# Mutating an antibody Fv against a bacteriophage HNH endonuclease

Target, a bacteriophage HNH endonuclease: MTTEEVIEAIKTNKKYKIYKSREFRTLRLQVLKTFHYECQRCKESNKITPAVLVHHVQKVTKHPELAFEEFYIDKNGIKQRNLIPLCKECHEAIHHRYGFRPNQTKSEQNFINEERW

Starting Fv, numbered sequentially along each chain: VH: EVQLQESGPSLVKPSQTLSLTCSVTGDSVTSLEWSWIRKFPGNKLEYMGYIDKYGPTDYHPSLKSRISITRDTSKNQYYLQLNSVTTEDTATYYCARQGFDYWGQGTSVTVSS VL: DIVLTQSPATLSVTPGDSVSLSCRASQSVKNYFHWYQQKSHESPRLLIKYVSQLVSGIPSRFSGSGSGTDFTLSINSVETEDFGMYFCQQDYGRSYTFGGGTKLEIK

Folding the sequences together gives this model.
């Protein structure tokens, strides 16, 4: 998918097209295998938990050009991992902890189900 | 101030394992990617592999069967192991931080009988 | 695997000449592309990061350009300290590779 197609999917509330794409499913599988299907937030706490999704560190709604990028260049010019394996619990915690508002629209609150599409 | 220093043997016999240490000061070995690069006689550079800040490694395909990169966060060091060396592995070995803005000074390794 | 092909293999020039070094990638590396200098008996030195970003402390006679698969390092008015090896490097994705190098030598 092109960046313009990603933007159109977001605007039309069809973000599932991104996560159901062959391009994203291939990338998700590659990332999960690299991390042995382990949640990386749980691993930081010395806990082994199966990862069930791949999280976009740079939100697709704010950075549609990064929807299919495993890495990005941060504001300091440092290459960072954009796709991180997480369990459902850690993914939900990230959205609540990092400024995800409880009263956000249904489409914004569905991030935890994005890889199921 | 970030500094990297390679250490290890300068001479290794064929079929043995080459083991090198990179000691890091001024940064953590878990902050970024940390790499091993080598320069052959004839001035060719080869990227050998890295350890990701999250722990996964990735290696050059030609080395994949005999290379290992590990780290010790308590010593702030990371390591190269290269098994079954031959004279073709004679090179100067460098450790380097992600973005290759900081390199060690290099350590010369000769593989010879 | 992404192959970087540098040309020419050797450039023989007189100080004061302006030169361009070419590097071609076998597939797009986007802007994850960098230039290094290595003088005899020294570690490689980063000159240009992300295609065109001059590293602090590198003389302004160095510049980089290009996109995707085709990249150029330019040296305006070569100085005697500029002679040595020049390498391109890409770090797109997981496969990090160096070009074969260009030797810049005095004519």
């Amino acid at each position: 998918m092109t960046t313009e197609e990603v933007i159109e999917a977001i605007k039309t509330n069809k973000k599932y097209k991104i996560y159901k794409s062959r391009e994203f499913r291939t990338l998700r599988l590659q990332v999960l295998k690299t991390f042995h299907y382990e949640c990386q937030r749980c691993k930081e706490s010395n806990k082994i938990t199966p990862a069930v999704l791949v999280h976009h560190v740079q939100k697709v709604t704010k950075h549609p050009e990064l929807a299919f990028e495993e890495f990005y260049i941060d504001k300091n010019g440092i290459k960072q991992r954009n796709l991180i394996p997480l369990c459902k619990e850690c993914h939900e915690a990230i959205h609540h902890r990092y400024g995800f508002r409880p009263n956000q629209t249904k489409s914004e609150q569905n991030f935890i189900n994005e890889e199921r599409w | 101030e970030v500094q990297l220093q390679e250490s290890g043997p300068s001479l290794v016999k064929p079929s043995q394992t080459l083991s090198l240490t990179c000691s890091v000061t001024g940064d953590s070995v878990t902050s970024l990617e940390w790499s091993w690069i080598r320069k052959f006689p004839g001035n060719k550079l080869e990227y050998m592999g890295y350890i990701d800040k999250y722990g996964p490694t990735d290696y050059h395909p030609s080395l994949k069967s005999r290379i290992s990169i590990t780290r010790d966060t308590s010593k702030n060091q990371y390591y190269l192991q290269l098994n079954s060396v031959t004279t073709e592995d004679t090179a100067t070995y460098y450790c380097a931080r992600q973005g290759f803005d900081y390199w060690g000074q290099g350590t010369s390794v000769t593989v010879s009988s | 695997d992404i192959v970087l092909t540098q040309s020419p293999a050797t450039l023989s020039v007189t100080p004061g000449d302006s030169v361009s070094l070419s590097c071609r990638a076998s597939q797009s590396v986007k802007n994850y592309f960098h230039w290094y200098q290595q003088k005899s008996h020294e570690s490689p030195r980063l000159l240009i990061k992300y295609v065109s970003q001059l590293v602090s402390g590198i003389p302004s006679r160095f510049s980089g350009s290009g996109s995707g698969t085709d990249f150029t390092l330019s040296i305006n008015s070569v100085e005697t300290e500029d002679f040595g090896m020049y390498f391109c490097q890409q770090d797109y994705g997981r496969s990090y590779t160096f070009g074969g190098g260009t030797k810049l030598e005095i004519k």

All structures and outcomes described here came from computation, and none was measured in an experiment.

## Step 1: L:Y50G

The mutation L:Y50G, in CDR-L2, ranked higher than the starting design and became the incumbent, the best design so far. (H: and L: mark the binder's heavy and light chains; target residues have no prefix.)

L:Tyr50 had rested against Ile73 and Gly77 and hydrogen-bonded to the Gly77 backbone, whereas glycine hardly reached either. Elsewhere, L:Asn31 gained contact with Ile73, H:Tyr54 packed against and hydrogen-bonded to Glu44, and H:Pro56 left Thr34. Since removing the ring helped, it may have been an awkward fit for this surface despite its contacts.

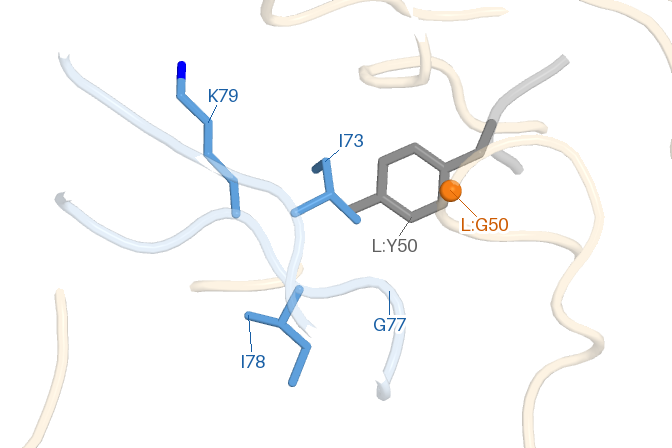
L:Y50G, with the old side chain in gray, the new residue in orange, and target residues Ile73, Gly77, Ile78 and Lys79 in blue. The close-ups each come from a single predicted structure, whose polar contacts are dashed; only those that persist from model to model count as bonds in the text.

## Step 2: L:Y92D

With L:Y92D in CDR-L3, the design ranked far lower than the incumbent. L:Tyr92 had only grazed Glu69, and the variant could not be placed reliably on the target. Repulsion between the new carboxylate and Glu69 was a plausible cause, but there was no dependable structure to show it.

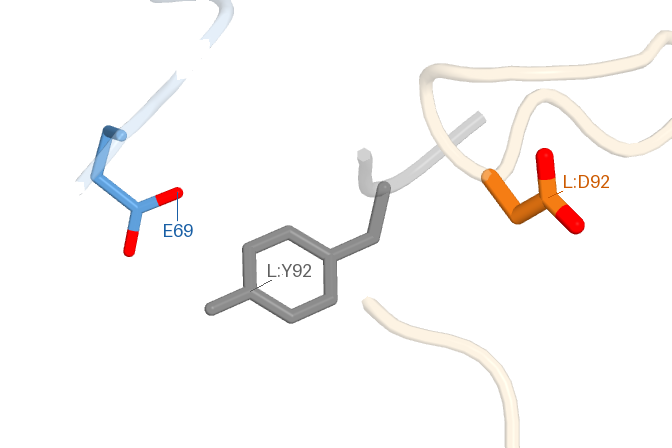
L:Y92D, shown with target residue Glu69.

## Step 3: L:D91S and L:Y96F

Two CDR-L3 mutations, L:D91S and L:Y96F, together ranked far lower. Both original residues had held Lys79: L:Asp91 by packing and a backbone hydrogen bond, L:Tyr96 by another hydrogen bond. The pair removed a negative charge and a phenolic hydroxyl from around this lysine, and no trustworthy binding mode emerged. Neither mutation could be blamed alone.

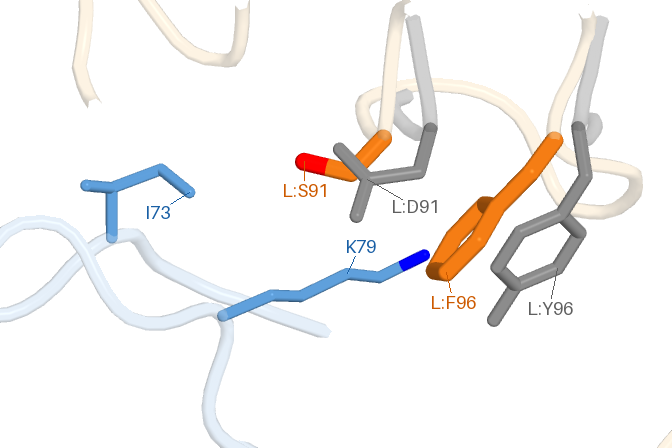
L:D91S and L:Y96F, laid onto the earlier design's pose, with target residues Ile73 and Lys79.

## Step 4: H:D52E

H:D52E lengthened a CDR-H2 side chain by one methylene and ranked lower. In the incumbent's model, H:Asp52 merely brushed Phe35, while glutamate formed a salt bridge with Arg81. H:Pro56 regained Thr34 and L:Tyr96 packed against Lys79, but H:Tyr54 lost its hold on Glu44. A new salt bridge thus did not guarantee improvement, perhaps because the longer side chain shifted its neighbors.

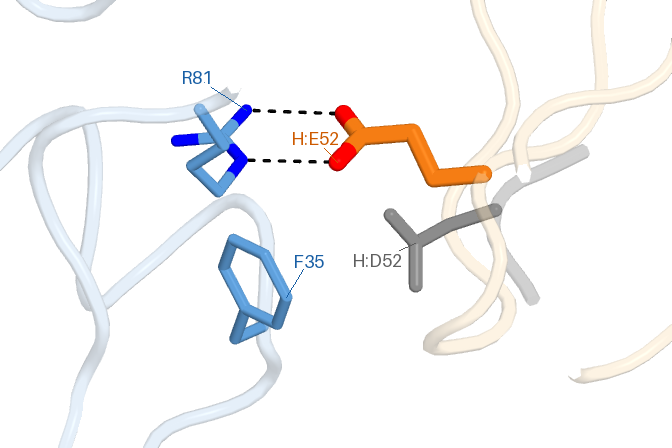
H:D52E, shown with target residues Phe35 and Arg81.

## Step 5: H:D58Y

H:D58Y, also in CDR-H2, ranked higher and joined L:Y50G in the incumbent. Aspartate had made no lasting contact, whereas tyrosine lay against Thr34 and hydrogen-bonded to Arg81. H:Tyr54 traded Glu44 for packing against Arg81, H:Pro56 met Thr34, and L:Lys49 stopped packing against Asn76. A bulky, uncharged residue may have settled this loop better against the target helix, although the gain could not be assigned to any one contact.

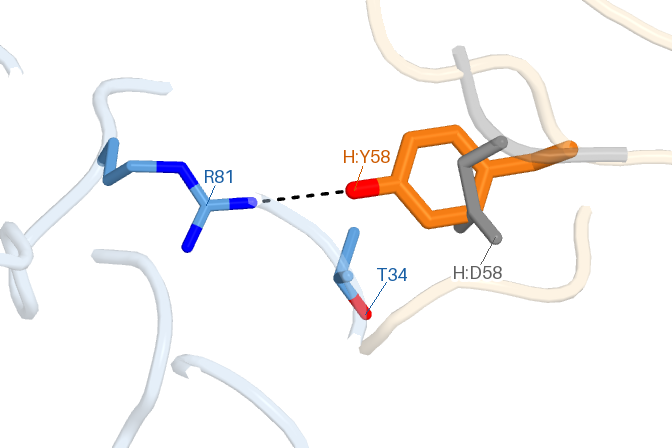
H:D58Y, shown with target residues Thr34 and Arg81.

## Step 6: L:G50L

The design carrying L:G50L ranked far higher and became the incumbent, keeping H:Tyr58. Where glycine had no stable contact, leucine covered Ile73 and Gly77. H:Lys53 also gained a hydrogen bond to Gln80, while L:Lys49 lost one to the Asn76 backbone.

An isoleucine beside a glycine offers a small nonpolar patch. Leucine probably matched its shape better than the long, rigid tyrosine had, while supplying the packing that glycine lacked.

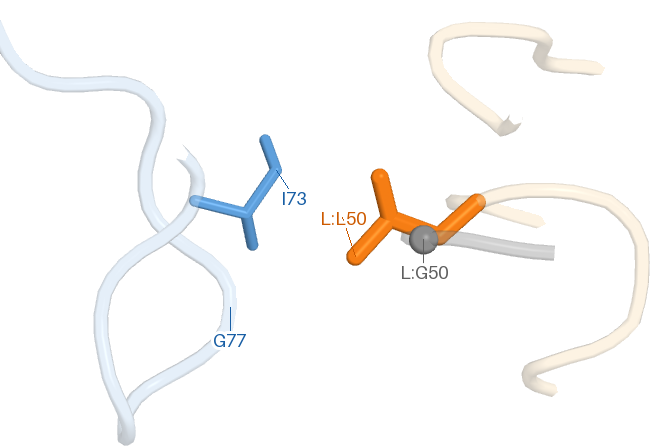
L:G50L, shown with target residues Ile73 and Gly77.

## Step 7: H:D52M

H:D52M ranked far lower. In this incumbent, H:Asp52 formed a salt bridge with Arg81, which methionine exchanged for contact with Thr34. Its neighbors suffered too: H:Lys53 lost its hydrogen bond to Gln80, H:Tyr54 its packing against Arg81, and H:Tyr58 its packing against Thr34. The short, charged aspartate seemed to help position the whole loop.

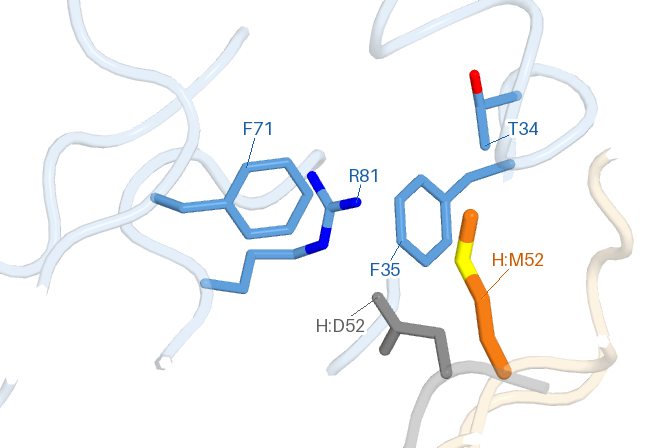
H:D52M, shown with target residues Thr34, Phe35, Phe71 and Arg81.

## Step 8: H:Y58Q and L:L50E

Combining H:Y58Q with L:L50E gave a design that ranked far lower. H:Gln58 kept neither of tyrosine's contacts with Thr34 and Arg81. L:Glu50 still lay against Ile73 and Gly77, but placing a charge on a nonpolar surface usually carries a desolvation cost. Either mutation, or both, could have caused the drop.

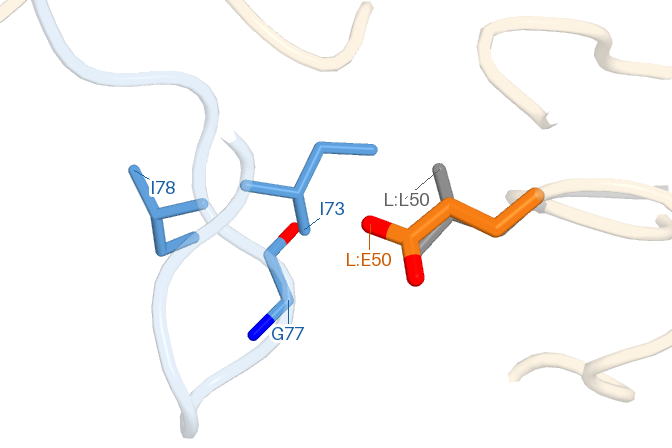
L:L50E, shown with target residues Ile73, Gly77 and Ile78.

## Step 9: L:Y32K

In CDR-L1, L:Y32K ranked far lower than the incumbent. The tyrosine ring had spanned Ile73 and Lys79, while lysine reached only Ile73, and L:Leu50 slipped off Gly77. The mutation probably hurt both by removing a broad packing surface and by bringing a positive charge near the target's Lys79.

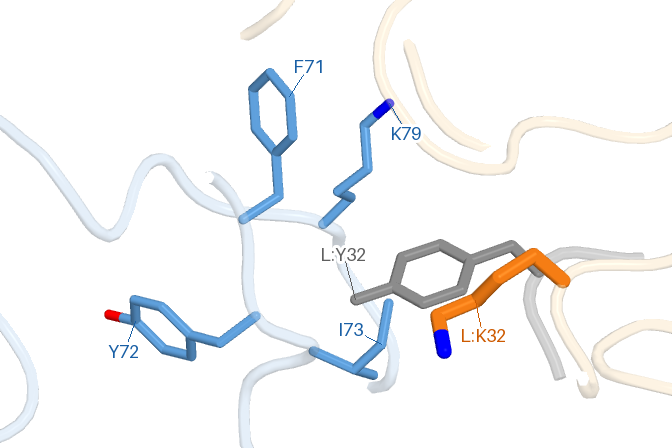
L:Y32K, shown with target residues Phe71, Tyr72, Ile73 and Lys79.

## Step 10: H:D52N and L:G93E

The pair H:D52N and L:G93E ranked far lower, and its position on the target was too uncertain to interpret. Asparagine lacked the charge with which H:Asp52 had paired with Arg81. In CDR-L3, L:Gly93 had hydrogen-bonded to Lys79 through its backbone, an arrangement that an added side chain might disturb. This step could not separate the two effects.

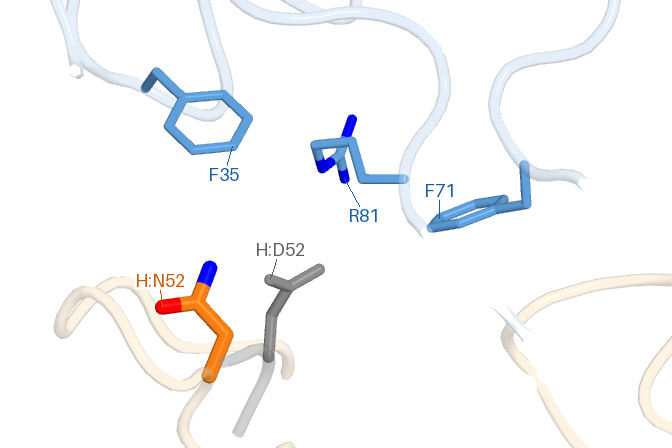
H:D52N, laid onto the earlier design's pose, with target residues Phe35, Phe71 and Arg81.

## Step 11: L:R94S

Shortening a CDR-L3 side chain with L:R94S left the design ranked far lower. L:Arg94 had packed against Gln30, Thr34 and Phe71, hydrogen-bonded to Thr34 and formed a salt bridge with Glu70. Serine only skimmed Glu70 and Phe71, and L:Tyr92 lost a hydrogen bond to Glu69. Arginine's reach and charge apparently outweighed the cost of sitting near the similarly charged Arg81.

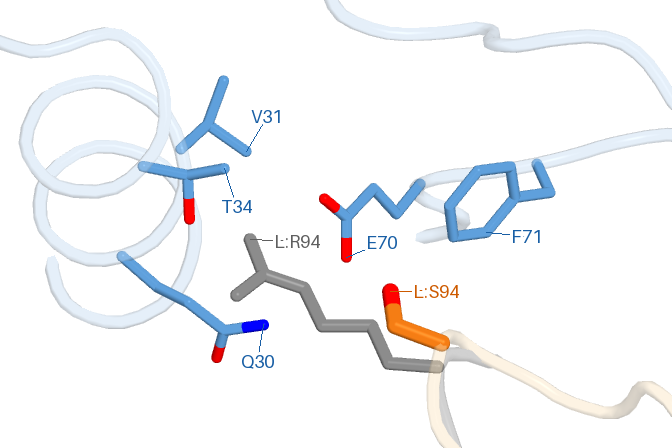
L:R94S, shown with target residues Gln30, Val31, Thr34, Glu70 and Phe71.

## Step 12: H:Y58G

H:Y58G ranked lower. The tyrosine's contacts with Thr34 and Arg81 vanished, and the losses spread to the light chain: L:Leu50 left Gly77, L:Gly93 lost its hydrogen bond to Lys79, and L:Arg94 no longer packed against Thr34. This suggested that bulk at this position supported the surrounding interface.

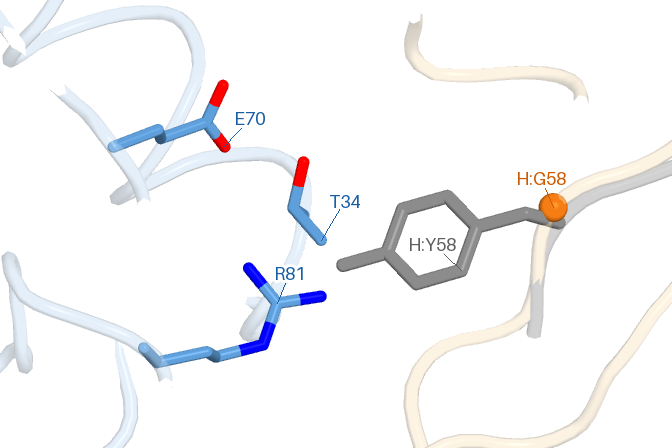
H:Y58G, shown with target residues Thr34, Glu70 and Arg81.

## Step 13: H:D52L

With H:D52L, the design ranked far lower. Leucine packed against Phe35 and Arg81 but could not replace the salt bridge. H:Lys53 lost its bond to Gln80, and H:Tyr54 moved from Phe35 and Arg81 to Glu44. Both nonpolar replacements had cost more than glutamate did, though against a different incumbent, which suggested that charge mattered here as well as length.

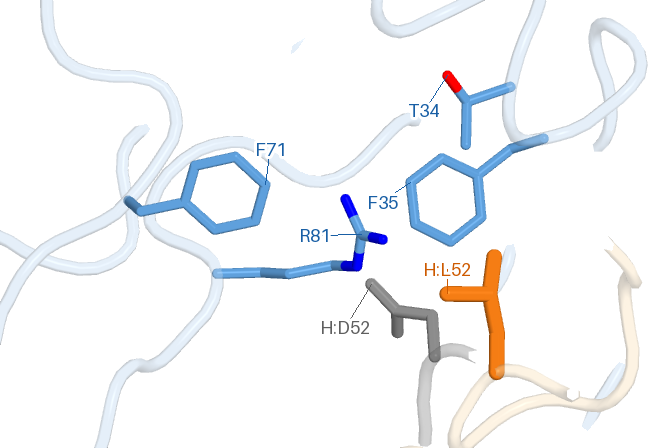
H:D52L, shown with target residues Thr34, Phe35, Phe71 and Arg81.

## Step 14: H:F100S and L:Y96N

H:F100S in CDR-H3 and L:Y96N in CDR-L3 together ranked higher, and both entered the incumbent. Neither H:Phe100 nor its serine replacement touched the target consistently. L:Asn96 gave up tyrosine's hydrogen bond to Lys79 and made no stable contact of its own. The contacts did not explain the gain, and neither mutation could take the credit alone.

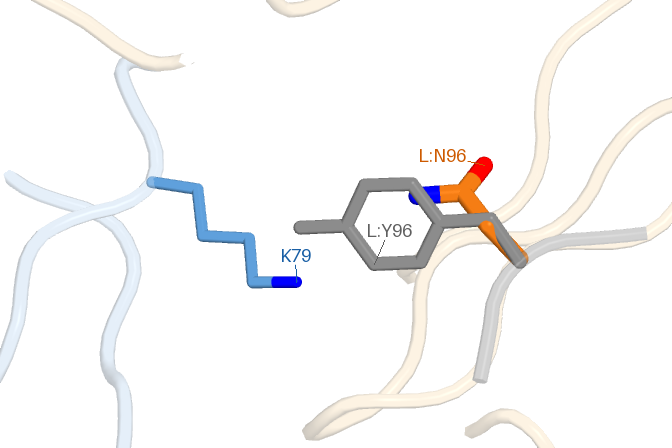
L:Y96N, shown with target residue Lys79.

## Step 15: H:Y58L

H:Y58L ranked about level with the incumbent, which kept its tyrosine. Leucine held neither Thr34 nor Arg81. L:Arg94 lost its packing against Gln30, Thr34 and Phe71 but gained a hydrogen bond to the Gln30 backbone. Tyrosine's direct contacts therefore looked dispensable in this background, and its advantage over aspartate and glycine may have come mainly from hydrophobic bulk.

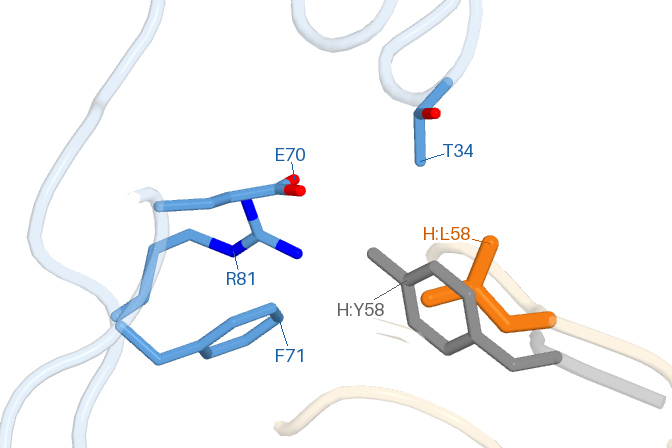
H:Y58L, shown with target residues Thr34, Glu70, Phe71 and Arg81.

## The best design and what the predictions favored

The incumbent from step 14 was the best overall. It differed from the start by H:D58Y, H:F100S, L:Y50L and L:Y96N, ranked far higher, and had a confidently predicted interface.

Final Fv: VH: EVQLQESGPSLVKPSQTLSLTCSVTGDSVTSLEWSWIRKFPGNKLEYMGYIDKYGPTYYHPSLKSRISITRDTSKNQYYLQLNSVTTEDTATYYCARQGSDYWGQGTSVTVSS VL: DIVLTQSPATLSVTPGDSVSLSCRASQSVKNYFHWYQQKSHESPRLLIKLVSQLVSGIPSRFSGSGSGTDFTLSINSVETEDFGMYFCQQDYGRSNTFGGGTKLEIK

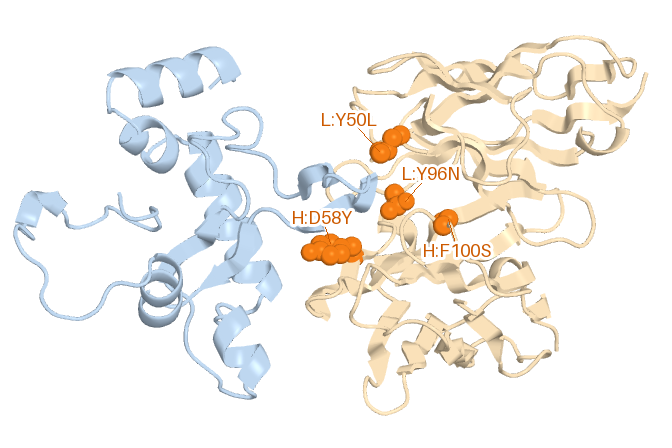
The final complex, with the target in pale blue, the binder in pale orange, and the side chains that differ from the start as orange spheres.

On the heavy chain, the predictions favored a short acidic residue, H:Asp52, opposite Arg81, and a large, mostly hydrophobic one such as H:Tyr58 or H:Leu58. Around them, H:Tyr54 and H:Pro56 packed near Phe35, while H:Lys53 and H:Gln98 hydrogen-bonded to Gln80 and the Lys79 backbone, though these four were never varied.

On the light chain, they favored the aliphatic L:Leu50 over Ile73 and Gly77, the aromatic L:Tyr32 across Ile73 and Lys79, and the long, positive L:Arg94 reaching Glu70 and Thr34. They also favored keeping L:Tyr92 beside Glu69. L:Asp91 and L:Gly93 held Lys79 through their backbones, but were changed only alongside other residues. H:Ser100 and L:Asn96 were preferred as a pair, for reasons that remained unclear.

The predictions argued against lengthening H:Asp52 or making it nonpolar, stripping away the bulk of H:Tyr58 or L:Arg94, and replacing a tyrosine with an acid near Glu69 or a base near Lys79.